Tuning a minibinder against an electron transfer flavoprotein

A tyrosine on a strand near the end of the target chain is the landmark of this site, with a hydrophobic stretch of helix and a loop bearing lysine and histidine nearby. The target is an electron transfer flavoprotein subunit alpha/FixB family protein from Betaproteobacteria, possibly a single domain of it, and the binder has 94 residues. All structures and effects on binding here are a model's predictions, presumably reasonable guesses, and none is a measured result.

Target sequence: MKHILVIAKHNQAEALRVAAGLTLLNDAVRVIVPGPLAQTPAVTEQTEVLDFAEVPCEELADAPAPAAVIATAILESQVLYVI

Starting binder: SNGPIYAAFERDEKGRSAKLTIKKDGKIIRLSVHPAKDGKTYRLEPLDEEGVNIPKKDLSLDEIKDYLKSEIGFDLDPDDEEMLNYIIAMLKSN

Predicted structure:
């Protein structure tokens, strides 16, 4: 079992889709979204999938120190995806 | 640039190397990053042989970032650079 961090930075819909697919393996997946989640059908569909799979998804919009949150998450993981 | 940017960083279980996978515009490039004995520079090695021109010398972290930007076309913004700093800084040179 690997601890996998997905950062949804450049393409939220793709990042969330990848995170959802990774849950089909026996790995621990978590998601960080540095900016606000887009309110599009593609993003909403994927967040619903992640909620059903009980994948932690943390939105850091307007957080004053997002780098510290991200750094801690990276140190807790073996695999990092930035998408 | 066109299309999704996708980068994956994976430390080995002993933290002695990081595997970097970049997917951009349908092209996938895989590299590994290995710390040199000086603890300040790193060697890049290809994980496959397709289309990758790797410098044949030890590189500083800044030189790795320049390589990714100029040769691979992977646009690192300041946050992406900081994440790379954390992964590579945690590599152990033994």
């Amino acid at each position: 079992m690997k601890h996998i961090l997905v950062i949804a930075k450049h393409n939220q819909a793709e990042a969330l889709r990848v995170a959802a697919g990774l849950t089909l393996l026996n790995d621990a997946v978590r998601v960080i979204v540095p900016g606000p989640l887009a309110q599009t059908p593609a993003v909403t569909e994927q967040t619903e999938v992640l909620d059903f799979a009980e994948v932690p998804c943390e939105e850091l919009a307007d957080a004053p120190a997002p780098a510290a949150v991200i750094a801690t998450a990276i140190l807790e993981s073996q695999v990092l995806y930035v998408i | 640039s066109n299309g999704p940017i996708y980068a994956a960083f994976e430390r080995d279980e002993k933290g002695r190397s990081a595997k970097l996978t970049i997917k951009k515009d349908g092209k996938i490039i895989r590299l590994s990053v290995h710390p040199a004995k000086d603890g300040k520079t790193y060697r890049l090695e290809p994980l496959d042989e397709e289309g990758v021109n790797i410098p044949k010398k030890d590189l500083s972290l800044d030189e790795i970032k320049d390589y990714l930007k100029s040769e691979i076309g992977f646009d690192l913004d300041p946050d992406d650079e900081e994440m790379l700093n954390y992964i590579i800084a945690m590599l152990k040179s033994n």

That tyrosine is target Y81. The binder's first strand runs alongside it, with A7 and F9 making backbone hydrogen bonds to target V82 and L80. The binder's second helix places M83, Y86, I87 and M90 against hydrophobic target residues, while binder D77, D79 and D80 meet target K9. Each candidate is compared with the parent sequence, meaning the best design so far, and mutations always refer to the binder.

For the P4A+A8L+R11F+I87L variant, the predicted affinity declines. In the parent, binder A8 rests against target Y81, R11 hydrogen-bonds to the backbone of target S77, and I87 touches target L80. Phenylalanine cannot supply that side-chain hydrogen bond, but the model places this candidate without confidence, so no single mutation can be blamed.

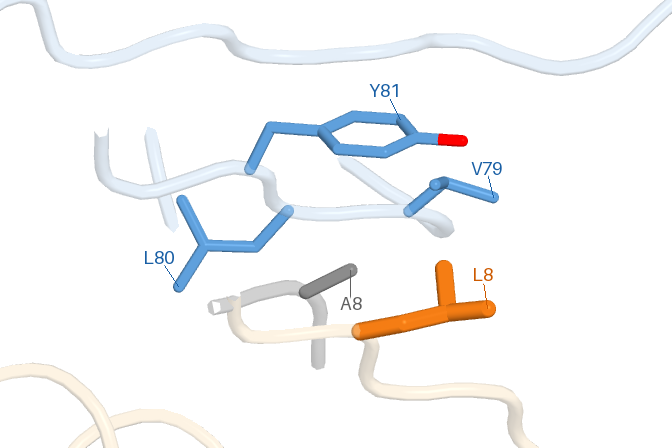
A8L beside target V79, L80 and Y81, with the old side chain in gray, the new one in orange and target residues in blue. In every panel, a dashed line is a polar contact in that particular model; the discussion ignores those that don't recur across predictions.

As a variant of the parent sequence, A8E+M90L is predicted to be a weaker binder. Glutamate puts a charge where a small methyl group met target Y81, and leucine replaces the flexible methionine that lay against target L75. Either could disturb the fit, and no reliable pose emerges to tell them apart.

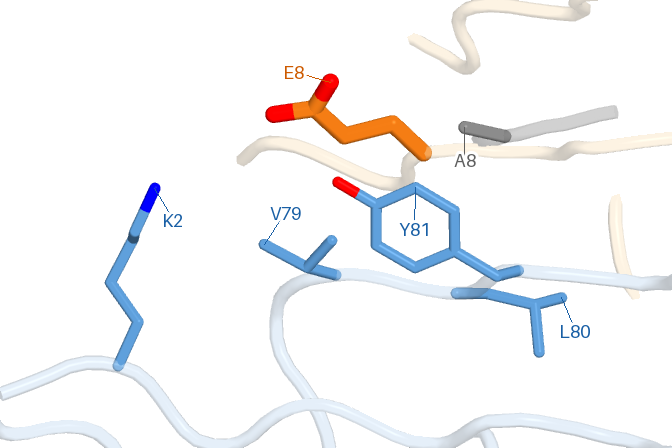
A8E near target K2, V79, L80 and Y81.

For E10V+R11K, the model expects binding to fall. On the binder strand, E10 forms a salt bridge with target K2, which valine cannot do. Lysine keeps the charge of R11 but lacks arginine's broad hydrogen-bonding tip. Both losses are plausible causes, though the new pose is too uncertain to inspect.

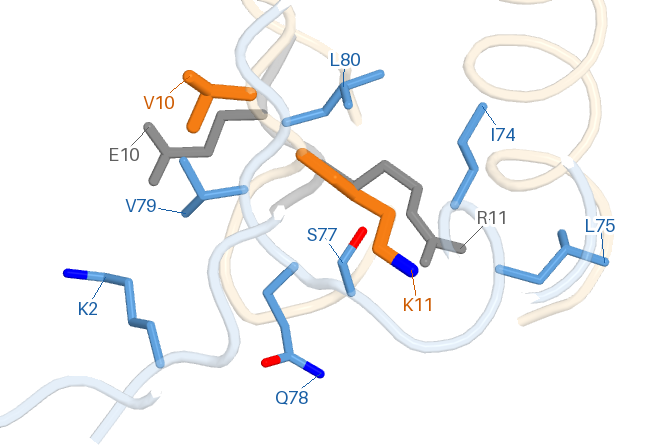
E10V+R11K with target K2, S77, Q78 and V79.

For the P4E+Y6L+A8Q+R11N variant, the computed affinity drops. Binder Y6 only grazed the target strand, but A8 and R11 had definite partners in target Y81 and S77. Glutamine is larger and more polar than alanine, and asparagine has much less reach than arginine. The binder again finds no dependable position.

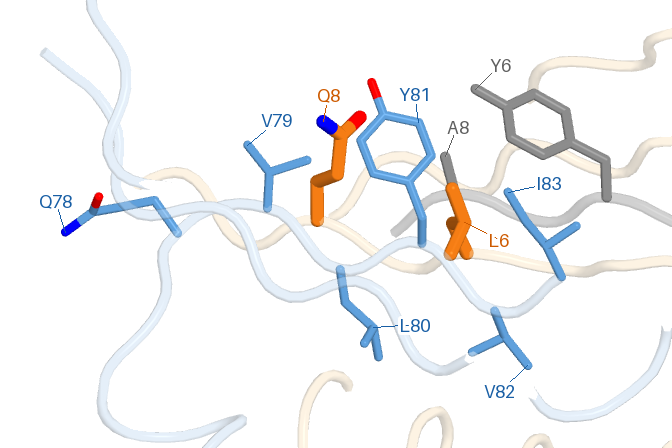
Y6L+A8Q overlaid on the parent's pose, along target Q78 to I83.

Compared with the parent sequence, P4R is a weaker binder in the prediction. P4 sits in the loop before the binder's first strand and has no consistent target contact, yet replacing it leaves the pose uncertain. Contacts do not explain this; proline's rigidity may help position the strand.

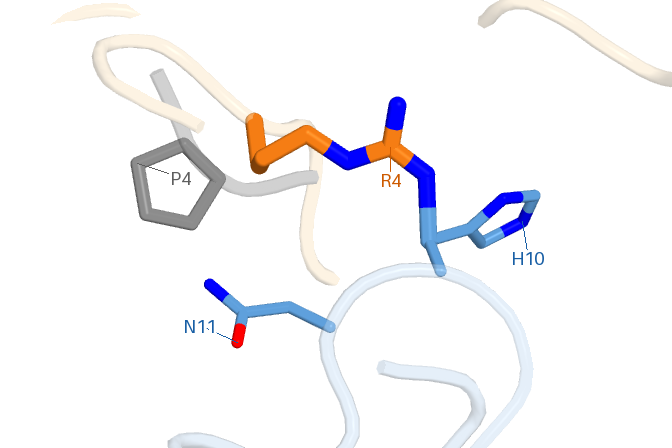
P4R near target H10 and N11.

For Y6F, the model expects binding to hold. Without the hydroxyl, the ring on the binder strand goes from a glancing touch to packing against target Y81 and I83, and binder Y86 also reaches target I74. The added contacts bring no clear advantage, so the starting design remains the parent.

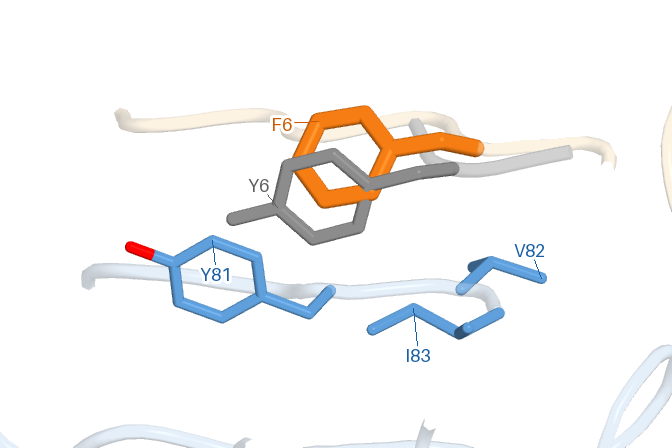
Y6F beside target Y81, V82 and I83.

For the I87P variant, the predicted affinity improves. In the binder's second helix, isoleucine lay against target L80, whereas proline meets target I74. Binder Y86 also gains contact with target I74, and D80 with target H10. Proline often disrupts helices, but here its compact ring or a local bend may seat the helix better. I87P is carried forward.

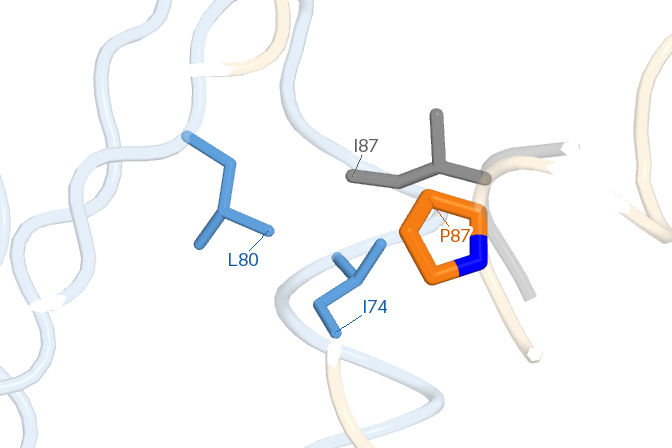
I87P with target I74 and L80.

As a variant of the new parent, G3S+Y6F+M90S+S93A is predicted to be a much stronger binder. Binder Y6, which in this parent touches target H10 and I83, gives way to a phenylalanine against target Y81 and I83. Binder R11 gains a hydrogen bond to the backbone of target I74 and leans on target Q78. There are losses too: position 3 gives up a backbone hydrogen bond to target E14, S90 hardly reaches target L75, and position 93 stays clear of the target. Y6F was neutral on its own earlier, so the credit belongs to the set, and all four mutations are kept.

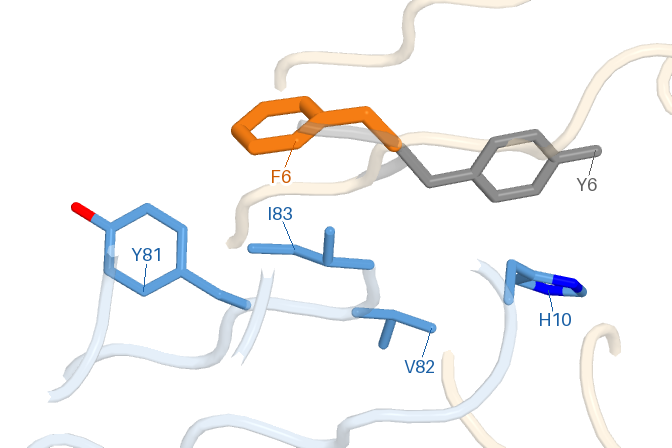
Y6F among target H10, Y81, V82 and I83.

For I5H+P87E, the model expects binding to fall sharply. Binder position 5 makes only faint contact before and after. E87 still touches target I74 and L80, as proline does in this parent, but brings a carboxylate to hydrophobic side chains, which is probably costly. Binder R11 also stops packing against target Q78. The two mutations' effects cannot be separated.

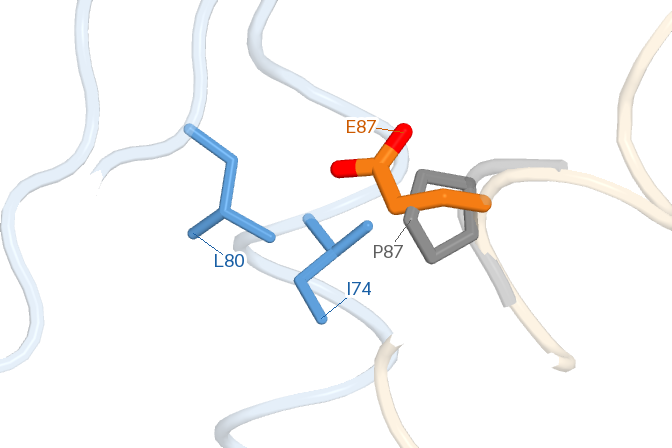
P87E against target I74 and L80.

For the F9A+E10F variant, the computed affinity declines steeply. The backbone hydrogen bond from binder position 9 to target L80 disappears, as do E10's salt bridge with target K2 and its packing on target V79. The new residues merely brush the target around Q78, suggesting that the strand pairing has loosened.

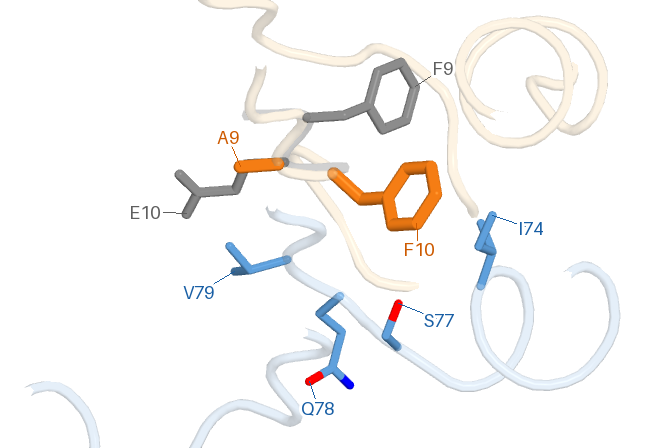
F9A+E10F near target S77, Q78 and V79, with the parent overlaid on the new pose.

Against the parent sequence, the reversion P87I is predicted to be a far weaker binder. Isoleucine keeps contact with target L80 but loses I74, while binder M83 comes away from target I7 and R11 stops packing on target Q78. This single change shows that being hydrophobic is not enough at position 87. Proline's shape seems to help the surrounding residues fit.

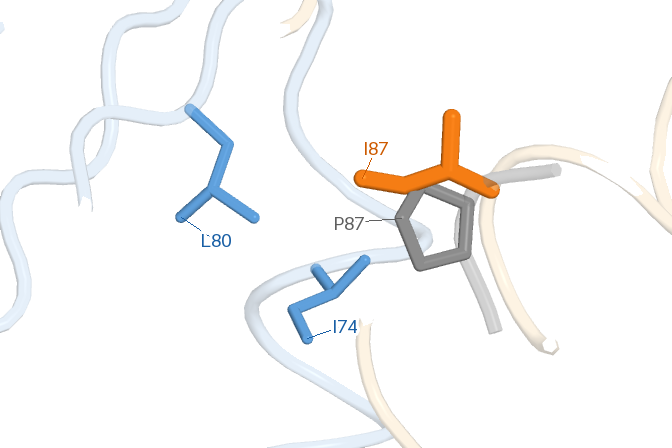
P87I with target I74 and L80.

For I5L+Y86Q, the model expects binding to rise. In the binder's opening loop, leucine settles against target H10, which isoleucine only grazed. On the helix, Q86 touches target A71 and I74, where tyrosine reached only A71, perhaps because a slimmer side chain fits more closely. Binder R11 loses its packing on target Q78, so that contact is evidently dispensable. Both mutations enter the parent, their separate shares unknown.

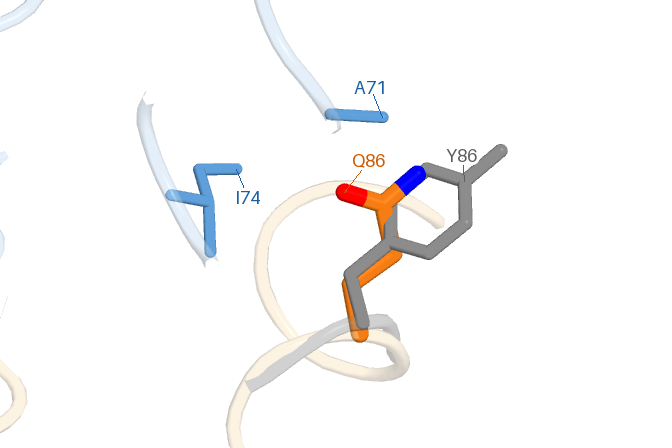
Y86Q beside target A71 and I74.

For the D80A variant, the predicted affinity drops greatly. On the binder's second helix, D80 forms a salt bridge with target K9 and a hydrogen bond with target H10. Alanine can make neither, and the model can no longer place the binder with confidence. This aspartate appears to anchor the helix to the target loop.

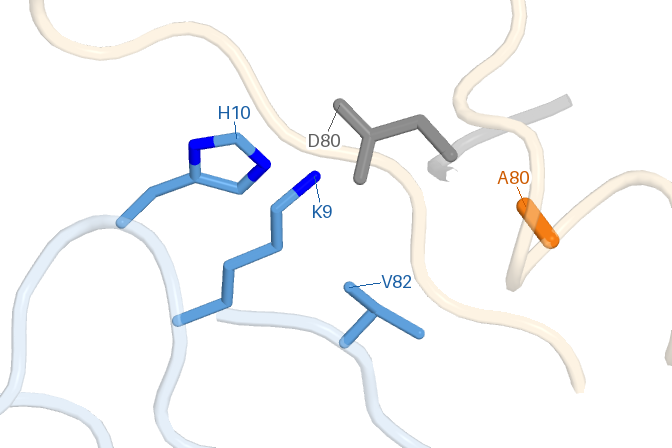
D80A overlaid on the parent's pose, near target K9, H10 and V82.

As a variant of the parent sequence, A8V+F9Y+R11S+M83F is a much weaker binder by prediction. The pose changes: binder Y9 bonds to the backbones of target L80 and V82, and position 11 moves from target S77 and Q78 to V82 and I83. Binder M83 nestled among target I7, I70, I74 and V82, but F83 lies against V18, Y81 and I83. The rigid ring may not fit the methionine's niche, although any of the mutations could drive the shift.

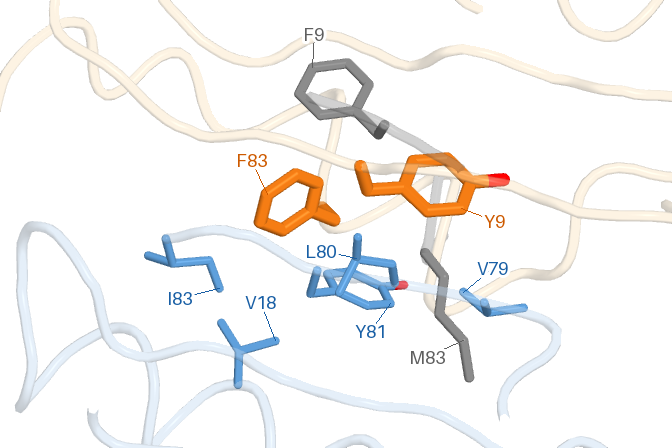
F9Y+M83F with target V18, V79, L80, Y81 and I83, the parent overlaid on the new pose.

For F9R+E10I, the model expects a large fall in binding. Arginine brings a charge to the binder position paired with hydrophobic target L80, and isoleucine removes the salt bridge to target K2. No trustworthy pose remains. Every candidate that replaces E10 has fared poorly, though always with a second mutation present.

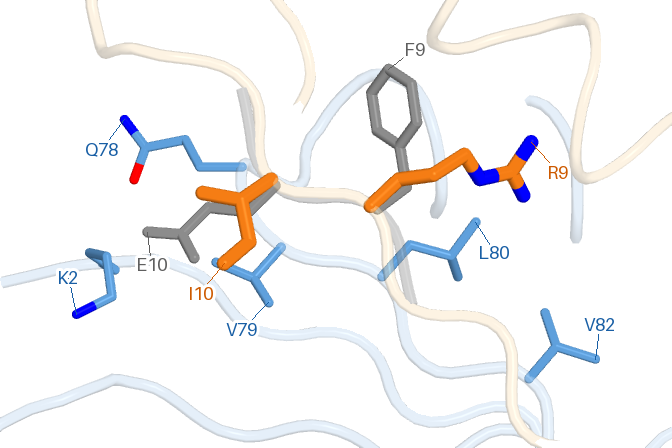
F9R+E10I near target K2, V79 and L80.

For the R11Q variant, the computed affinity declines markedly. Glutamine preserves the backbone pairing with target Q78 but loses arginine's hydrogen bond to the backbone of target S77. Arginine's reach and positive tip probably suit the carbonyl groups exposed where the target helix ends, and a shorter, neutral amide is a poor substitute.

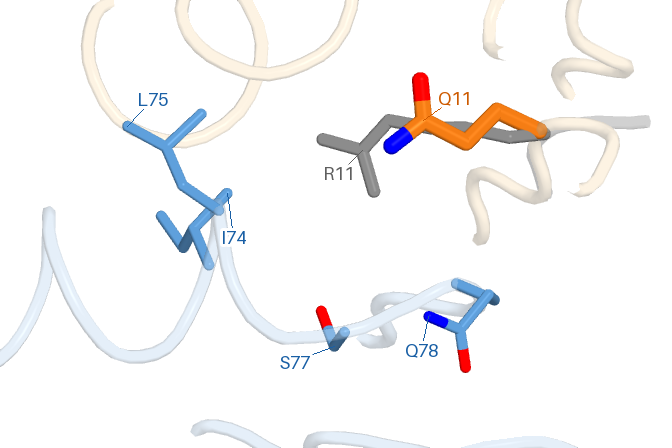
R11Q with target I74, L75, S77 and Q78.

Relative to the parent sequence, F9L is predicted to be a stronger binder. The backbone hydrogen bond to target L80 is present both before and after, so the contacts do not account for the gain. Leucine may simply fit more easily between the binder's strand and its surroundings. F9L joins the parent.

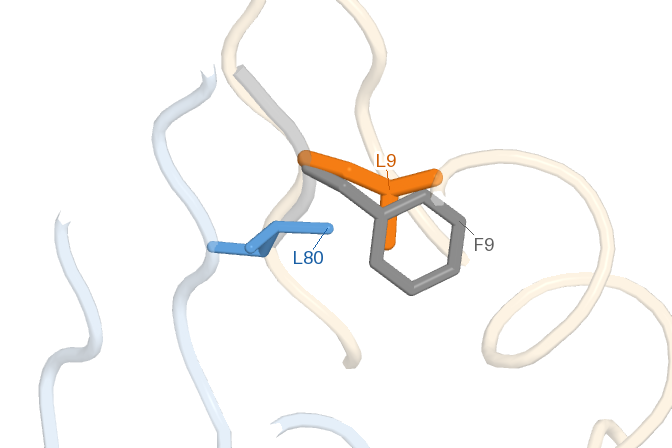
F9L beside target L80.

For F6P+L9I, the model expects binding to fall a long way, and the pose becomes unreliable. Proline removes the ring that lay against target Y81 and I83, along with a backbone NH, which makes it an awkward residue for a strand. Isoleucine changes the branching next to target L80 and may also contribute.

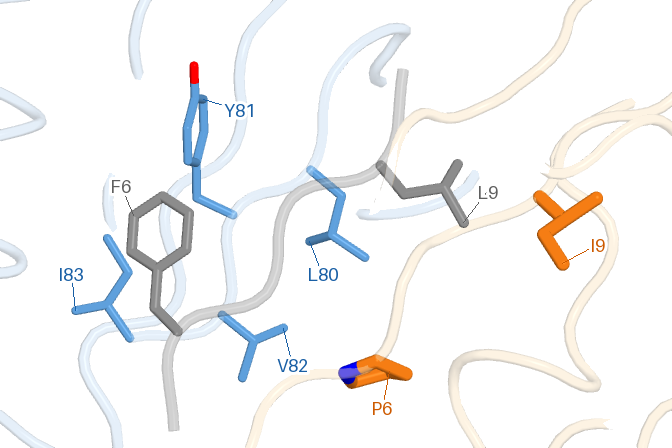
F6P+L9I overlaid on the parent's pose, along target L80 to I83.

For the L5I+F6L+D77S+Q86H variant, the predicted affinity declines heavily. Serine cannot keep binder D77's salt bridge to target K9. The other mutations alter the side chains facing target H10, Y81 and I83, and the helix at A71 and I74. Without a well-defined pose, the cause stays open.

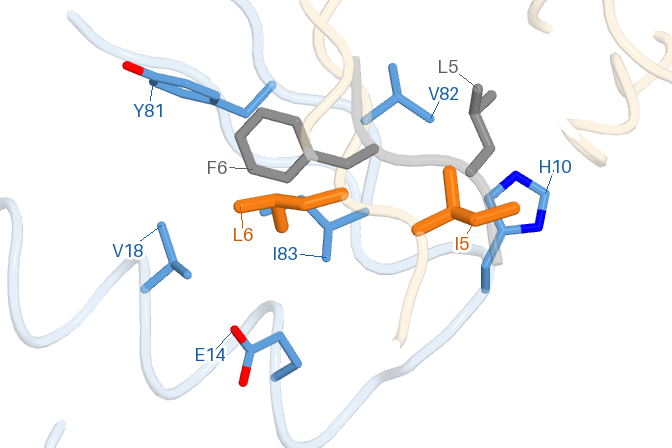
L5I+F6L near target H10, Y81, V82 and I83.

The best design is therefore the F9L candidate, which carries G3S+I5L+Y6F+F9L+Y86Q+I87P+M90S+S93A. It is predicted to bind far better than the starting design, with a confidently modelled interface.

Final binder: SNSPLFAALERDEKGRSAKLTIKKDGKIIRLSVHPAKDGKTYRLEPLDEEGVNIPKKDLSLDEIKDYLKSEIGFDLDPDDEEMLNQPIASLKAN

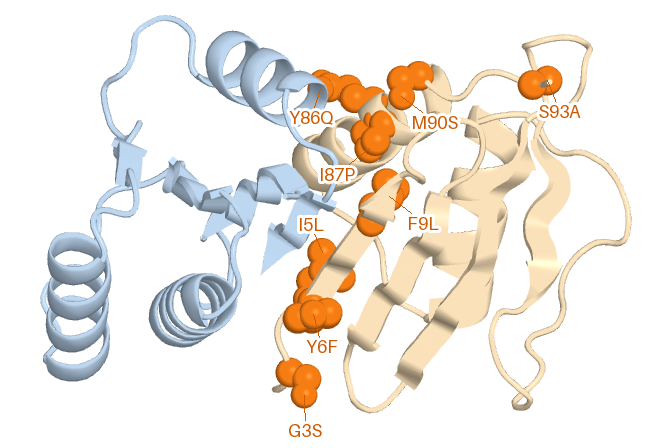
The final complex, with the target in pale blue, the binder in pale orange and side chains that differ from the start as orange spheres.

The predictions favor a binder that pairs its strand with target Q78, L80 and V82 through backbone hydrogen bonds. Along that strand they favor an aromatic ring at position 6 against target Y81 and I83, leucine over phenylalanine at 9, and arginine at 11 for the backbone of target I74 and S77. Alanine at 8 beside target Y81 and glutamate at 10 for target K2 are worth keeping, though neither was changed alone. In the preceding loop, binder P4 and L5 rest on target N11 and H10.

On the helix, the predictions favor aspartate at 80 for target K9 and H10, supported by D77 in the nearby loop, and proline at 87 against target I74. The best design also has a flexible methionine at 83 among target I7, I70, I74 and V82, and glutamine at 86 against target A71 and I74. The single mutations argue against replacing P4, shortening R11, removing the carboxylate of D80 or restoring isoleucine at 87. The combined ones suggest, less firmly, avoiding proline in the paired strand, a bulky ring at 83, and charged side chains facing the hydrophobic patch around target I74 and L80.